A tryptophan, lodged in a loop between helical stretches, is the most distinctive residue of this site on a STAS domain-containing protein from Shewanella. Our binder is a nanobody. Every structure and every verdict on binding here comes from computation, with no experiment behind it.

Target sequence: MLEFVTQGDRCKLVGELSQQAVVQHWPKVDGLIGNQVNNLDLSGLIYSDTAGIALLIHLCGLATQAGRTLTLHSAPAQLQKLIGLYDLQDFFVEEAQ

Starting nanobody, numbered sequentially: EVQLVESGGGLVQTGGSLRLSCTASGSISNFLFMGWYRQVPGTQYELVAGILADGGELYEDSVKGRFTISRDNAKNTLYLQMNSLKPEDTGMYYCAGFRIGQRSWSWGQGTQVTVSS

Computed backbone of the complex, before any changes:
């Protein structure tokens, strides 16, 4: 189960960011994030896989196409292993701000 | 830098089929994600179908069951088989992907699909 909790310019992802969750949410994810969100808080994620990483990178791409920068914060340890595996550290910030 | 070139678009009647191809100038085996996007002028790009590095497939609801995404890593080519085409499928179709080594998106120039009644 994956939830998107938006407060102002931040959105917190809570739960599992798996292929199943990605397939369920992809059609709505642009609308769930909104045009004013510039920061994703990943600290509530308990699991992610390759599909999850792809969704996060996709969201960053959508923001760039719209002239915005979407920053990814506080990836938990399990996700940091995947980030390292794919050498994607430049897309992620370790602390929320 | 990997370049993506689309082909296979054209004019087709309702109920017809087309197969789009996207050939990359380099290996596609390291793409985290590759997909087909479409755009009707004046609108945002819409993901039509995507394929993940682990083989998972994603489809927009309106094309599910009619379109099939696939790839051939040996030919560095991504495909979109489009069956049972409808006028609302009309648009410019773009191949795009994120290559892990490049850490950036690559976009093709697009191929036009027009479905007439």
């Amino acid at each position: 189960m994956l939830e998107f909790v938006t407060q102002g310019d931040r959105c917190k992802l809570v739960g599992e960011l798996s292929q199943q969750a990605v397939v369920q949410h992809w059609p709505k994810v642009d609308g769930l994030i909104g045009n004013q969100v510039n920061n994703l808080d990943l600290s509530g994620l308990i699991y992610s896989d390759t599909a999850g990483i792809a969704l996060l990178i996709h969201l960053c791409g959508l923001a760039t196409q719209a002239g915005r920068t979407l920053t990814l914060h506080s990836a938990p340890a399990q996700l940091q292993k995947l980030i390292g595996l794919y050498d994607l550290q430049d897309f992620f910030v370790e602390e929320a701000q | 830098e990997v370049q993506l070139v689309e082909s296979g678009g054209g004019l087709v009647q309702t109920g017809g089929s087309l197969r789009l191809s996207c050939t990359a100038s380099g290996s596609i085996s390291n793409f985290l994600f590759m997909g087909w996007y479409r755009q009707v002028p004046g609108t945002q790009y819409e993901l039509v179908a995507g394929i993940l590095a682990d083989g998972g497939e994603l489809y927009e609801d309106s094309v599910k069951g009619r379109f099939t995404i696939s790839r051939d890593n040996a030919k560095n080519t991504l495909y979109l088989q489009m069956n049972s085409l409808k006028p609302e499928d009309t648009g410019m179709y773009y191949c795009a992907g994120f290559r892990i080594g490049q850490r950036s998106w690559s976009w093709g120039q697009g191929t036009q699909v027009t479905v007439s009644s």

Initially, the binder's Phe33, Leu47 and Leu58 surround that tryptophan, Trp26, while its Tyr37 hydrogen-bonds to the target's His58. In CDR3, Phe98 covers the target's Ile57, Leu88 and Phe91, and Arg103 pairs with its Asp87 and Asp90. Each design is built on, and compared with, the best so far, called the incumbent. Replaced residues always belong to the binder, and the partners they touch to the target.

My read on Leu58Phe/Arg103Gln/Trp105Ser is no real difference in predicted affinity, so the incumbent stays. Phe58 keeps Val23 and Trp26 but lets go of Val22, Gln103 cannot form the arginine's salt bridges, and Ser105 loses the tryptophan's packing on Ile57 and His58. The contacts do not explain why these losses cost so little.

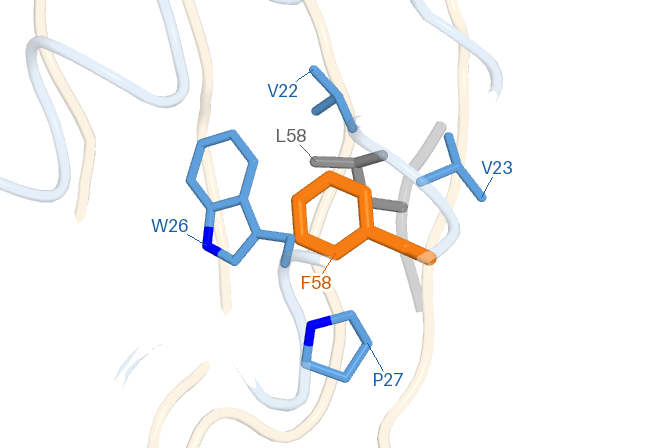
Leu58Phe beside Val22, Val23, Trp26 and Pro27, with the old side chain gray, the new orange and target residues blue, as in all close-ups. Here and below, any dashes link polar atoms that lie close in one sampled model; the discussion ignores those that don't recur across predictions.

With Phe33Tyr/Ile100Asn/Arg103Tyr, the modelled interaction suffers. Previously, Phe33 lay against Trp26 and Ala54, and Ile100 against Tyr86. Both positions become more polar while 103 loses its charge, but the variant cannot be placed reliably, and we cannot divide the blame.

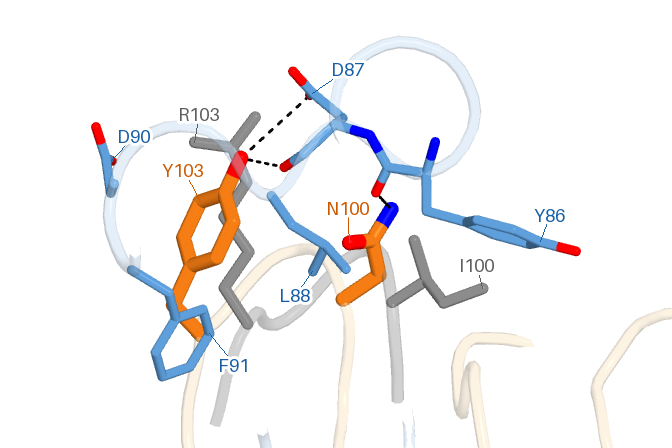
Arg103Tyr and Ile100Asn near Tyr86, Asp87 and Asp90.

Put simply, Phe98Ile is predicted to leave binding much as before. Isoleucine retains Ile57 and Phe91 but not Leu88; the binder shifts, and its Arg103 loses the salt bridge to Asp87. Apparently 98 need not be aromatic, though the incumbent stands.

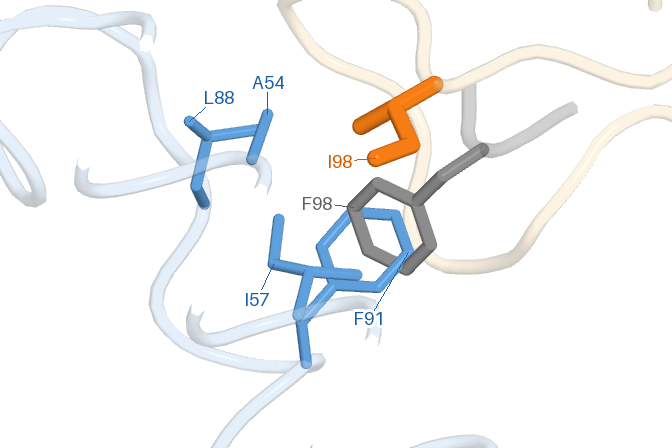
Phe98Ile among Ala54, Ile57, Leu88 and Phe91.

For Phe98Ile/Arg103Tyr, I read the prediction as a large loss in affinity. No dependable binding orientation emerges. Since Ile98 alone is tolerated, suspicion falls on the tyrosine, which puts an uncharged ring where arginine met the aspartates.

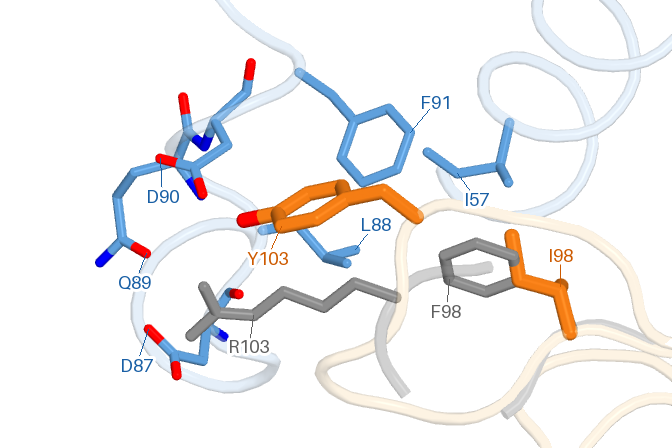
Arg103Tyr and Phe98Ile laid onto the earlier design's pose, near Ile57, Asp87, Asp90 and Phe91.

Under Leu32Ile, the computed interaction is essentially unaffected. This CDR1 side chain leaves Tyr86 for Thr50 and Ala54, seemingly an even trade of nonpolar contact, and we keep leucine.

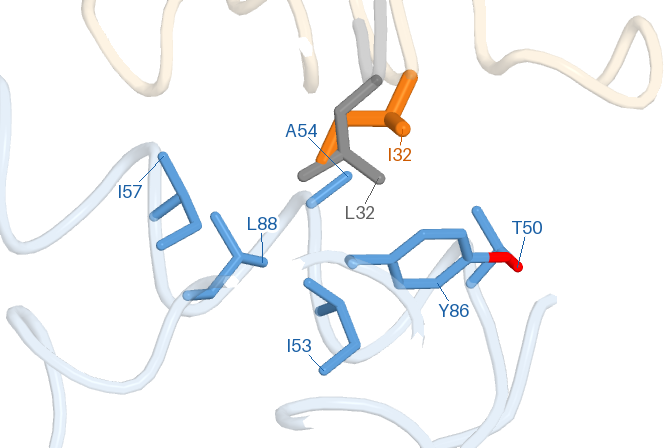
Leu32Ile near Thr50, Ala54 and Tyr86.

In plain terms, Phe33Leu/Arg103Lys is predicted to make the binder stick more tightly, and it becomes the incumbent. Leu33 keeps Trp26 and exchanges Ala54 for His58, while Lys103 preserves the positive charge and the salt bridge to Asp90. The binder's Tyr37 also reaches Leu62. A slimmer residue at 33 may let the surfaces settle together, but neither replacement is tested alone.

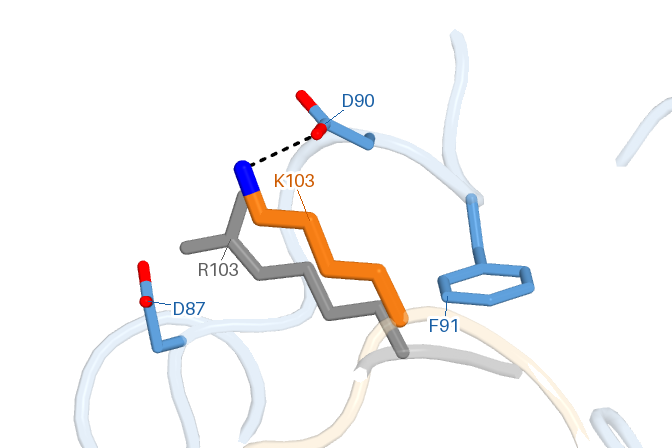
Arg103Lys beside Asp87, Asp90 and Phe91.

My reading of Leu33Ile/Leu58Ile/Tyr59Phe is little change in expected affinity. Ile33 holds Trp26 but loses His58, Ile58 still meets Val23 and Trp26, and position 59 remains marginal, grazing Pro27. These conservative replacements preserve the hydrophobic cover on Trp26, and none is kept.

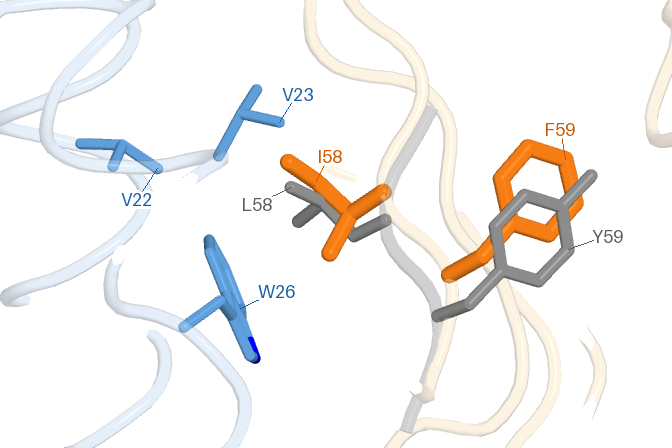
Leu58Ile and Tyr59Phe, with Val22, Val23 and Trp26.

The modelled interaction of Gln102Ala/Ser104Arg with the target is about the same, so the incumbent remains. Gln102 only brushed Leu88, and neither new CDR3 side chain finds a lasting partner.

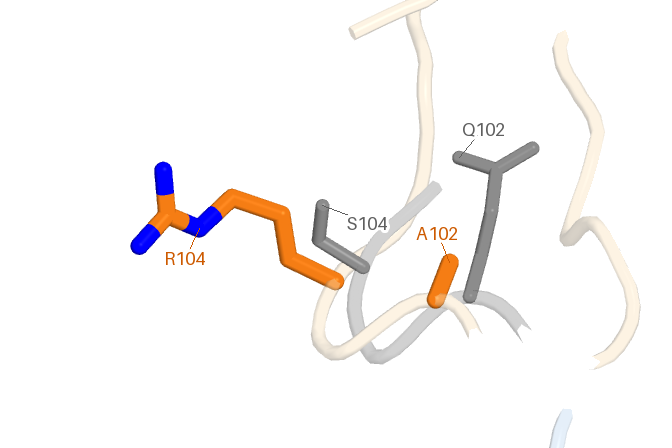
Gln102Ala and Ser104Arg, with no target residue near enough to draw.

Simply put, Met34Leu/Gln102Ala/Ser104Arg is predicted to bind more tightly, and all three replacements carry forward. Comparison with the previous design points to Leu34, at least in this combination. Yet neither methionine nor leucine there steadily touches the target. An effect on how CDR1 is supported is conceivable, but the contacts offer no explanation.

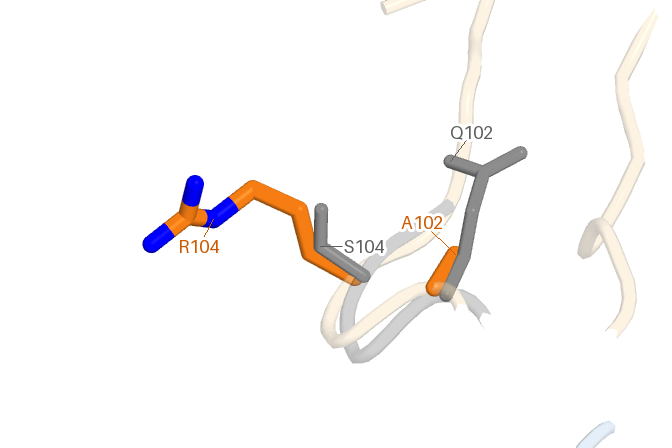
Gln102Ala and Ser104Arg, with no target residue within drawing range.

I read Leu52Lys as a large loss in predicted affinity. Leu52, in CDR2, rested on Ala51, and with lysine the complex has no trustworthy arrangement. The likely reason is that an alanine's methyl group offers nothing to compensate for burying a charge.

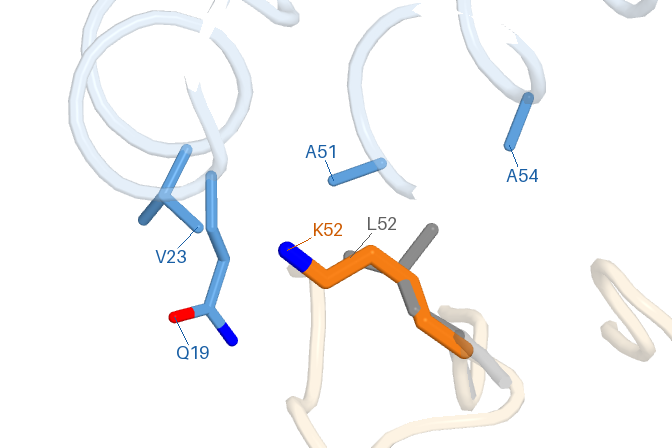
Leu52Lys laid onto the earlier design's pose, near Gln19, Val23, Ala51 and Ala54.

With Leu58Phe/Lys103Tyr, the computed interaction suffers badly. The binder shifts, and Phe58 trades Trp26 for Gln19 while keeping Val23. The lysine, which in the incumbent's model bonds to both the side chain and backbone of Asp87, gives way to a tyrosine without steady contact. Phe58 was tolerated earlier in different company, so Tyr103 is again the likelier culprit.

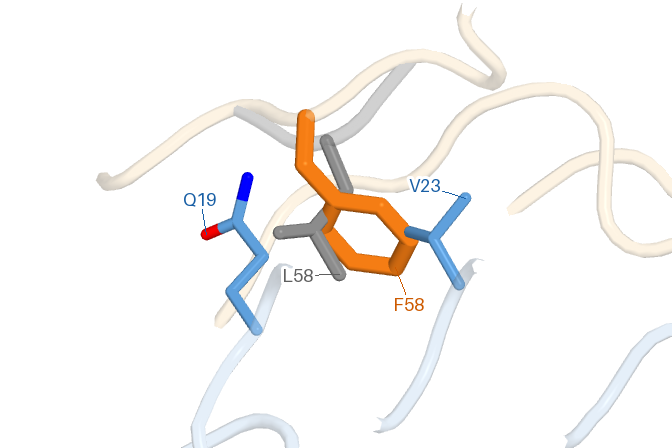
Leu58Phe near Gln19 and Val23, with the old binder laid onto the new pose.

In short, Leu32Tyr/Leu52Gly is expected to stick far less tightly. Tyrosine adds bulk where Leu32 skimmed Thr50, Ile53, Ala54 and Leu88, and glycine removes the side chain covering Ala51. Either might be responsible, and the variant's placement is too uncertain to inspect.

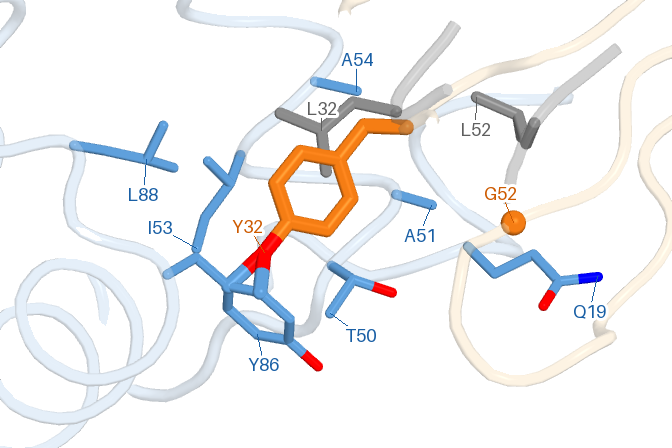
Leu32Tyr and Leu52Gly near Thr50, Ala51, Ile53, Ala54 and Leu88.

My read on Leu32Ile/Leu33Met/Phe98Tyr is a steep fall in predicted affinity. The binder moves: Ile32 finds Ile57, Tyr86 and Leu88, but Met33 abandons Trp26 and His58 for Ala54, and Tyr98 loses Ile57. The binder's Lys103 also parts from Asp87. Ile32 was harmless earlier, which suggests trouble from the methionine or from a hydroxyl entering the nonpolar patch at 98.

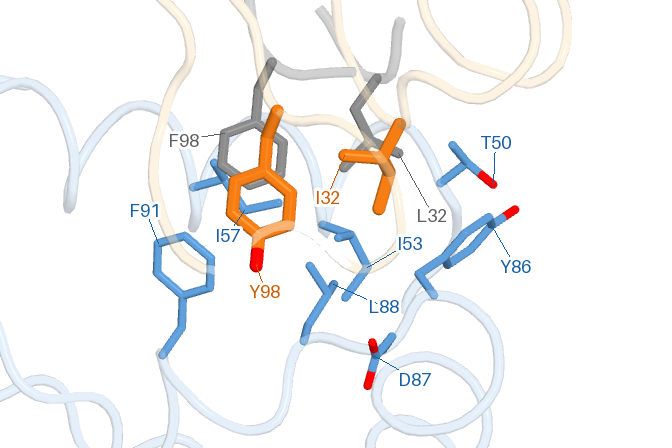
Phe98Tyr and Leu32Ile near Ile57, Tyr86, Leu88 and Phe91.

For Leu52Tyr/Asp54Tyr, the modelled interaction weakens. Tyr52 keeps Ala51, adds Ala54 and hydrogen-bonds to Gln19, while Tyr54 reaches Tyr86. However, the binder's Leu58 loses Val23 and its Lys103 loses the salt bridge to Asp87. Accommodating the rings may cost more than their new contacts repay.

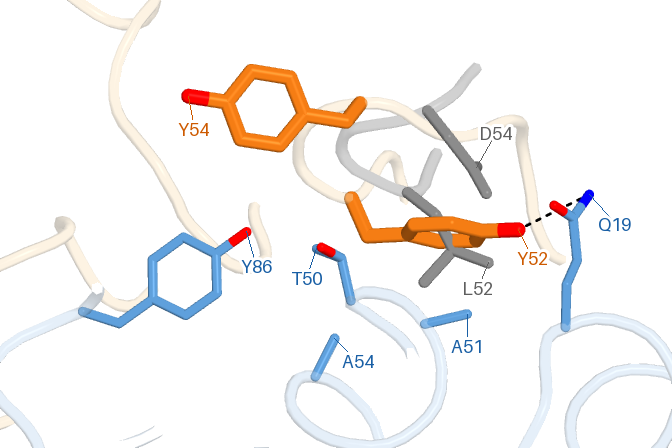
Leu52Tyr and Asp54Tyr near Gln19, Ala51, Ala54 and Tyr86.

Put plainly, Ala53Leu/Gly56Thr is predicted to tighten binding, giving a new incumbent. Both CDR2 positions previously only grazed the target. Now Leu53 lies against Tyr86, and Thr56 both touches and hydrogen-bonds to Gln19. Each suits its partner, nonpolar against a ring and hydroxyl against an amide, though their separate contributions are unknown.

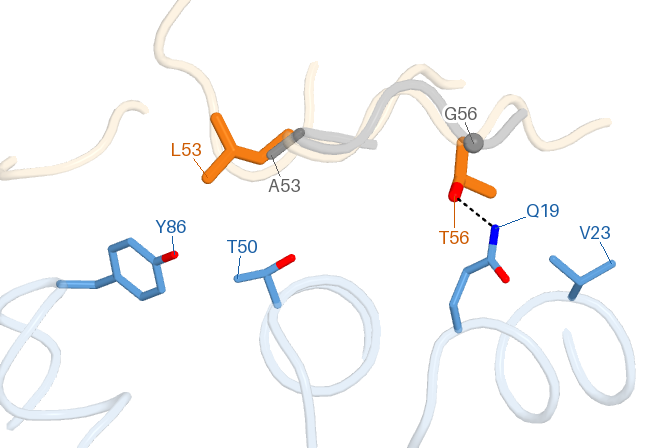
Gly56Thr and Ala53Leu near Gln19, Val23, Thr50 and Tyr86.

I take Leu58Phe/Phe98Leu to be a large loss in computed affinity. It alters both the packing on Val22, Val23 and Trp26 and that on Ile57, Leu88 and Phe91, and no convincing pose results. Both residues stay hydrophobic, so shape is the probable issue, though we cannot say at which position.

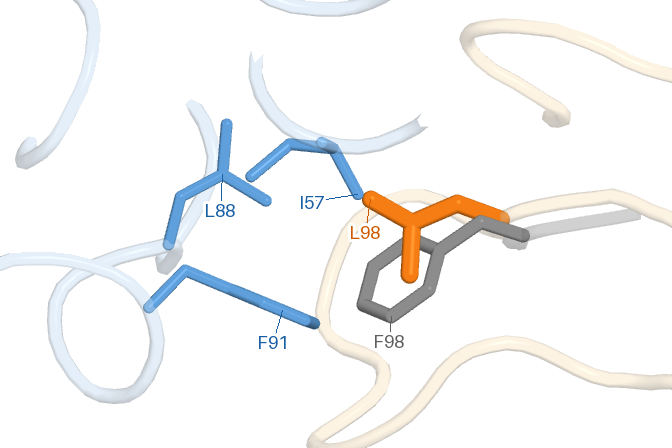
Phe98Leu facing Ile57, Leu88 and Phe91.

With Phe98Ala, the predicted interaction benefits, and this design becomes the incumbent. Alanine still touches Ile57 and Phe91, and the binder's Leu32 takes over Leu88. Its Gly101 gains a backbone-to-backbone hydrogen bond with Asp87, and its Ala102 meets Phe91. Removing the ring plausibly lets CDR3 nestle closer, which the larger isoleucine may not have allowed.

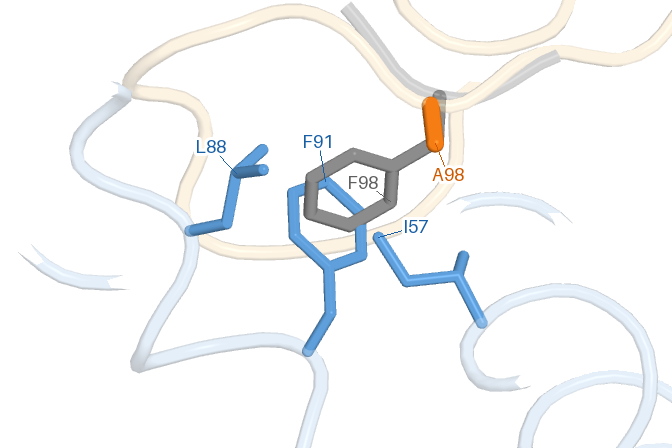
Phe98Ala facing Ile57, Leu88 and Phe91.

Put simply, Asp54Tyr/Thr56Leu is expected to stick about as before, and is not adopted. Tyr54 touches Thr50 and hydrogen-bonds to Tyr86, where aspartate contributed little. Leu56 gives up the hydrogen bond to Gln19 for packing on Gln19 and Val23, while the binder's Leu58 loses Val23. Gains and losses appear to cancel.

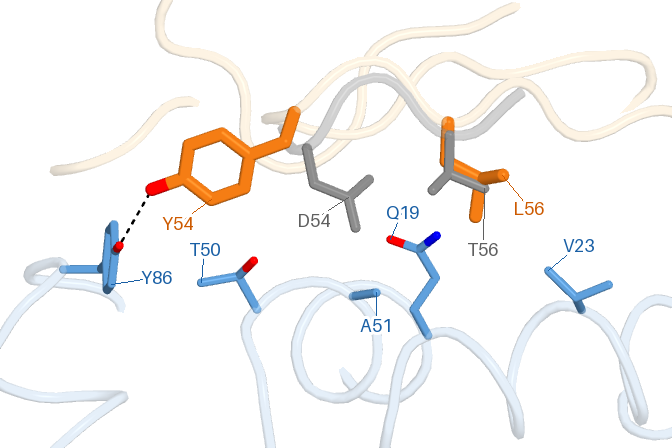
Thr56Leu and Asp54Tyr near Gln19, Val23, Thr50 and Tyr86.

My read on Leu33Met/Thr56Val is a loss in predicted affinity. Met33 retains Trp26 but loses His58, as does the binder's Trp105. Valine resembles threonine in shape but lacks the hydroxyl for Gln19, although the binder's Asp54 picks up a hydrogen bond there. Either replacement could account for the decline.

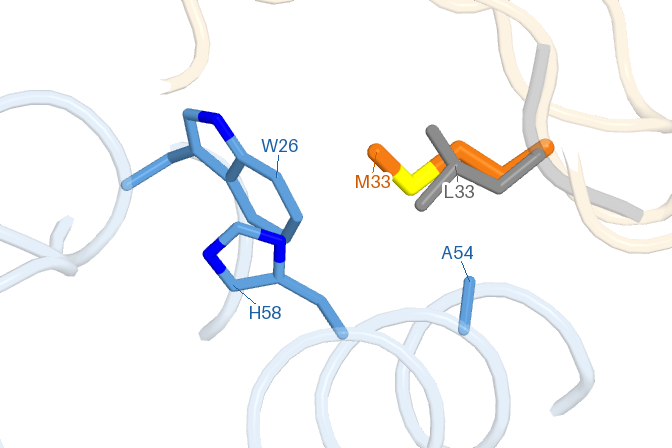
Leu33Met near Trp26, Ala54 and His58.

The best design overall is therefore Phe33Leu/Met34Leu/Ala53Leu/Gly56Thr/Phe98Ala/Gln102Ala/Arg103Lys/Ser104Arg. It is predicted to bind far better than the starting nanobody, with a confidently modelled interface.

Final sequence: EVQLVESGGGLVQTGGSLRLSCTASGSISNFLLLGWYRQVPGTQYELVAGILLDGTELYEDSVKGRFTISRDNAKNTLYLQMNSLKPEDTGMYYCAGARIGAKRWSWGQGTQVTVSS

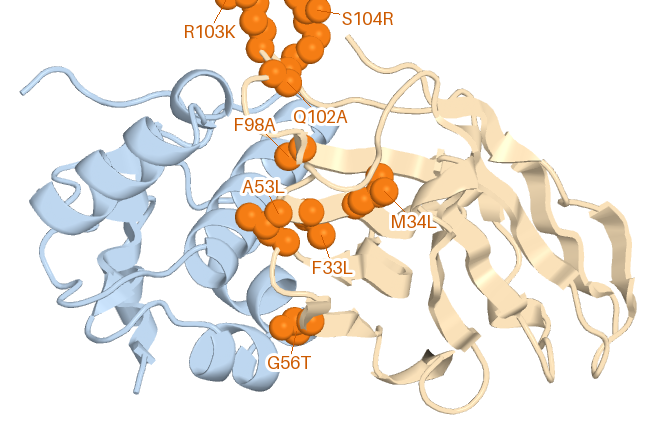
The final complex, with the target pale blue, the binder pale orange and side chains that differ from the start as orange spheres.

What does this target want? The predictions favor moderately sized hydrophobic side chains across its nonpolar face: binder leucines at 33, 47 and 58 around Trp26, at 52 on Ala51, at 32 against Thr50, Ile53, Ala54 and Leu88, and at 53, alongside Ile100, on Tyr86. The binder's Tyr37 and Trp105 flank His58, though one design loses the tryptophan without evident cost. At 98, facing Ile57 and Phe91, alanine is preferred, and Leu34 seems to help without touching the target.

At the polar edges, the models favor lysine at 103 beside Asp87 and Asp90, room for the Gly101 backbone to reach Asp87, and threonine at 56 for Gln19, although neither the charge nor the hydroxyl is indispensable. They argue most directly against lysine at 52 and tyrosine at 103. Methionine at 33, glycine or tyrosine at 52, and tyrosine at 32 or 98 also merit caution, though these appear only in combinations.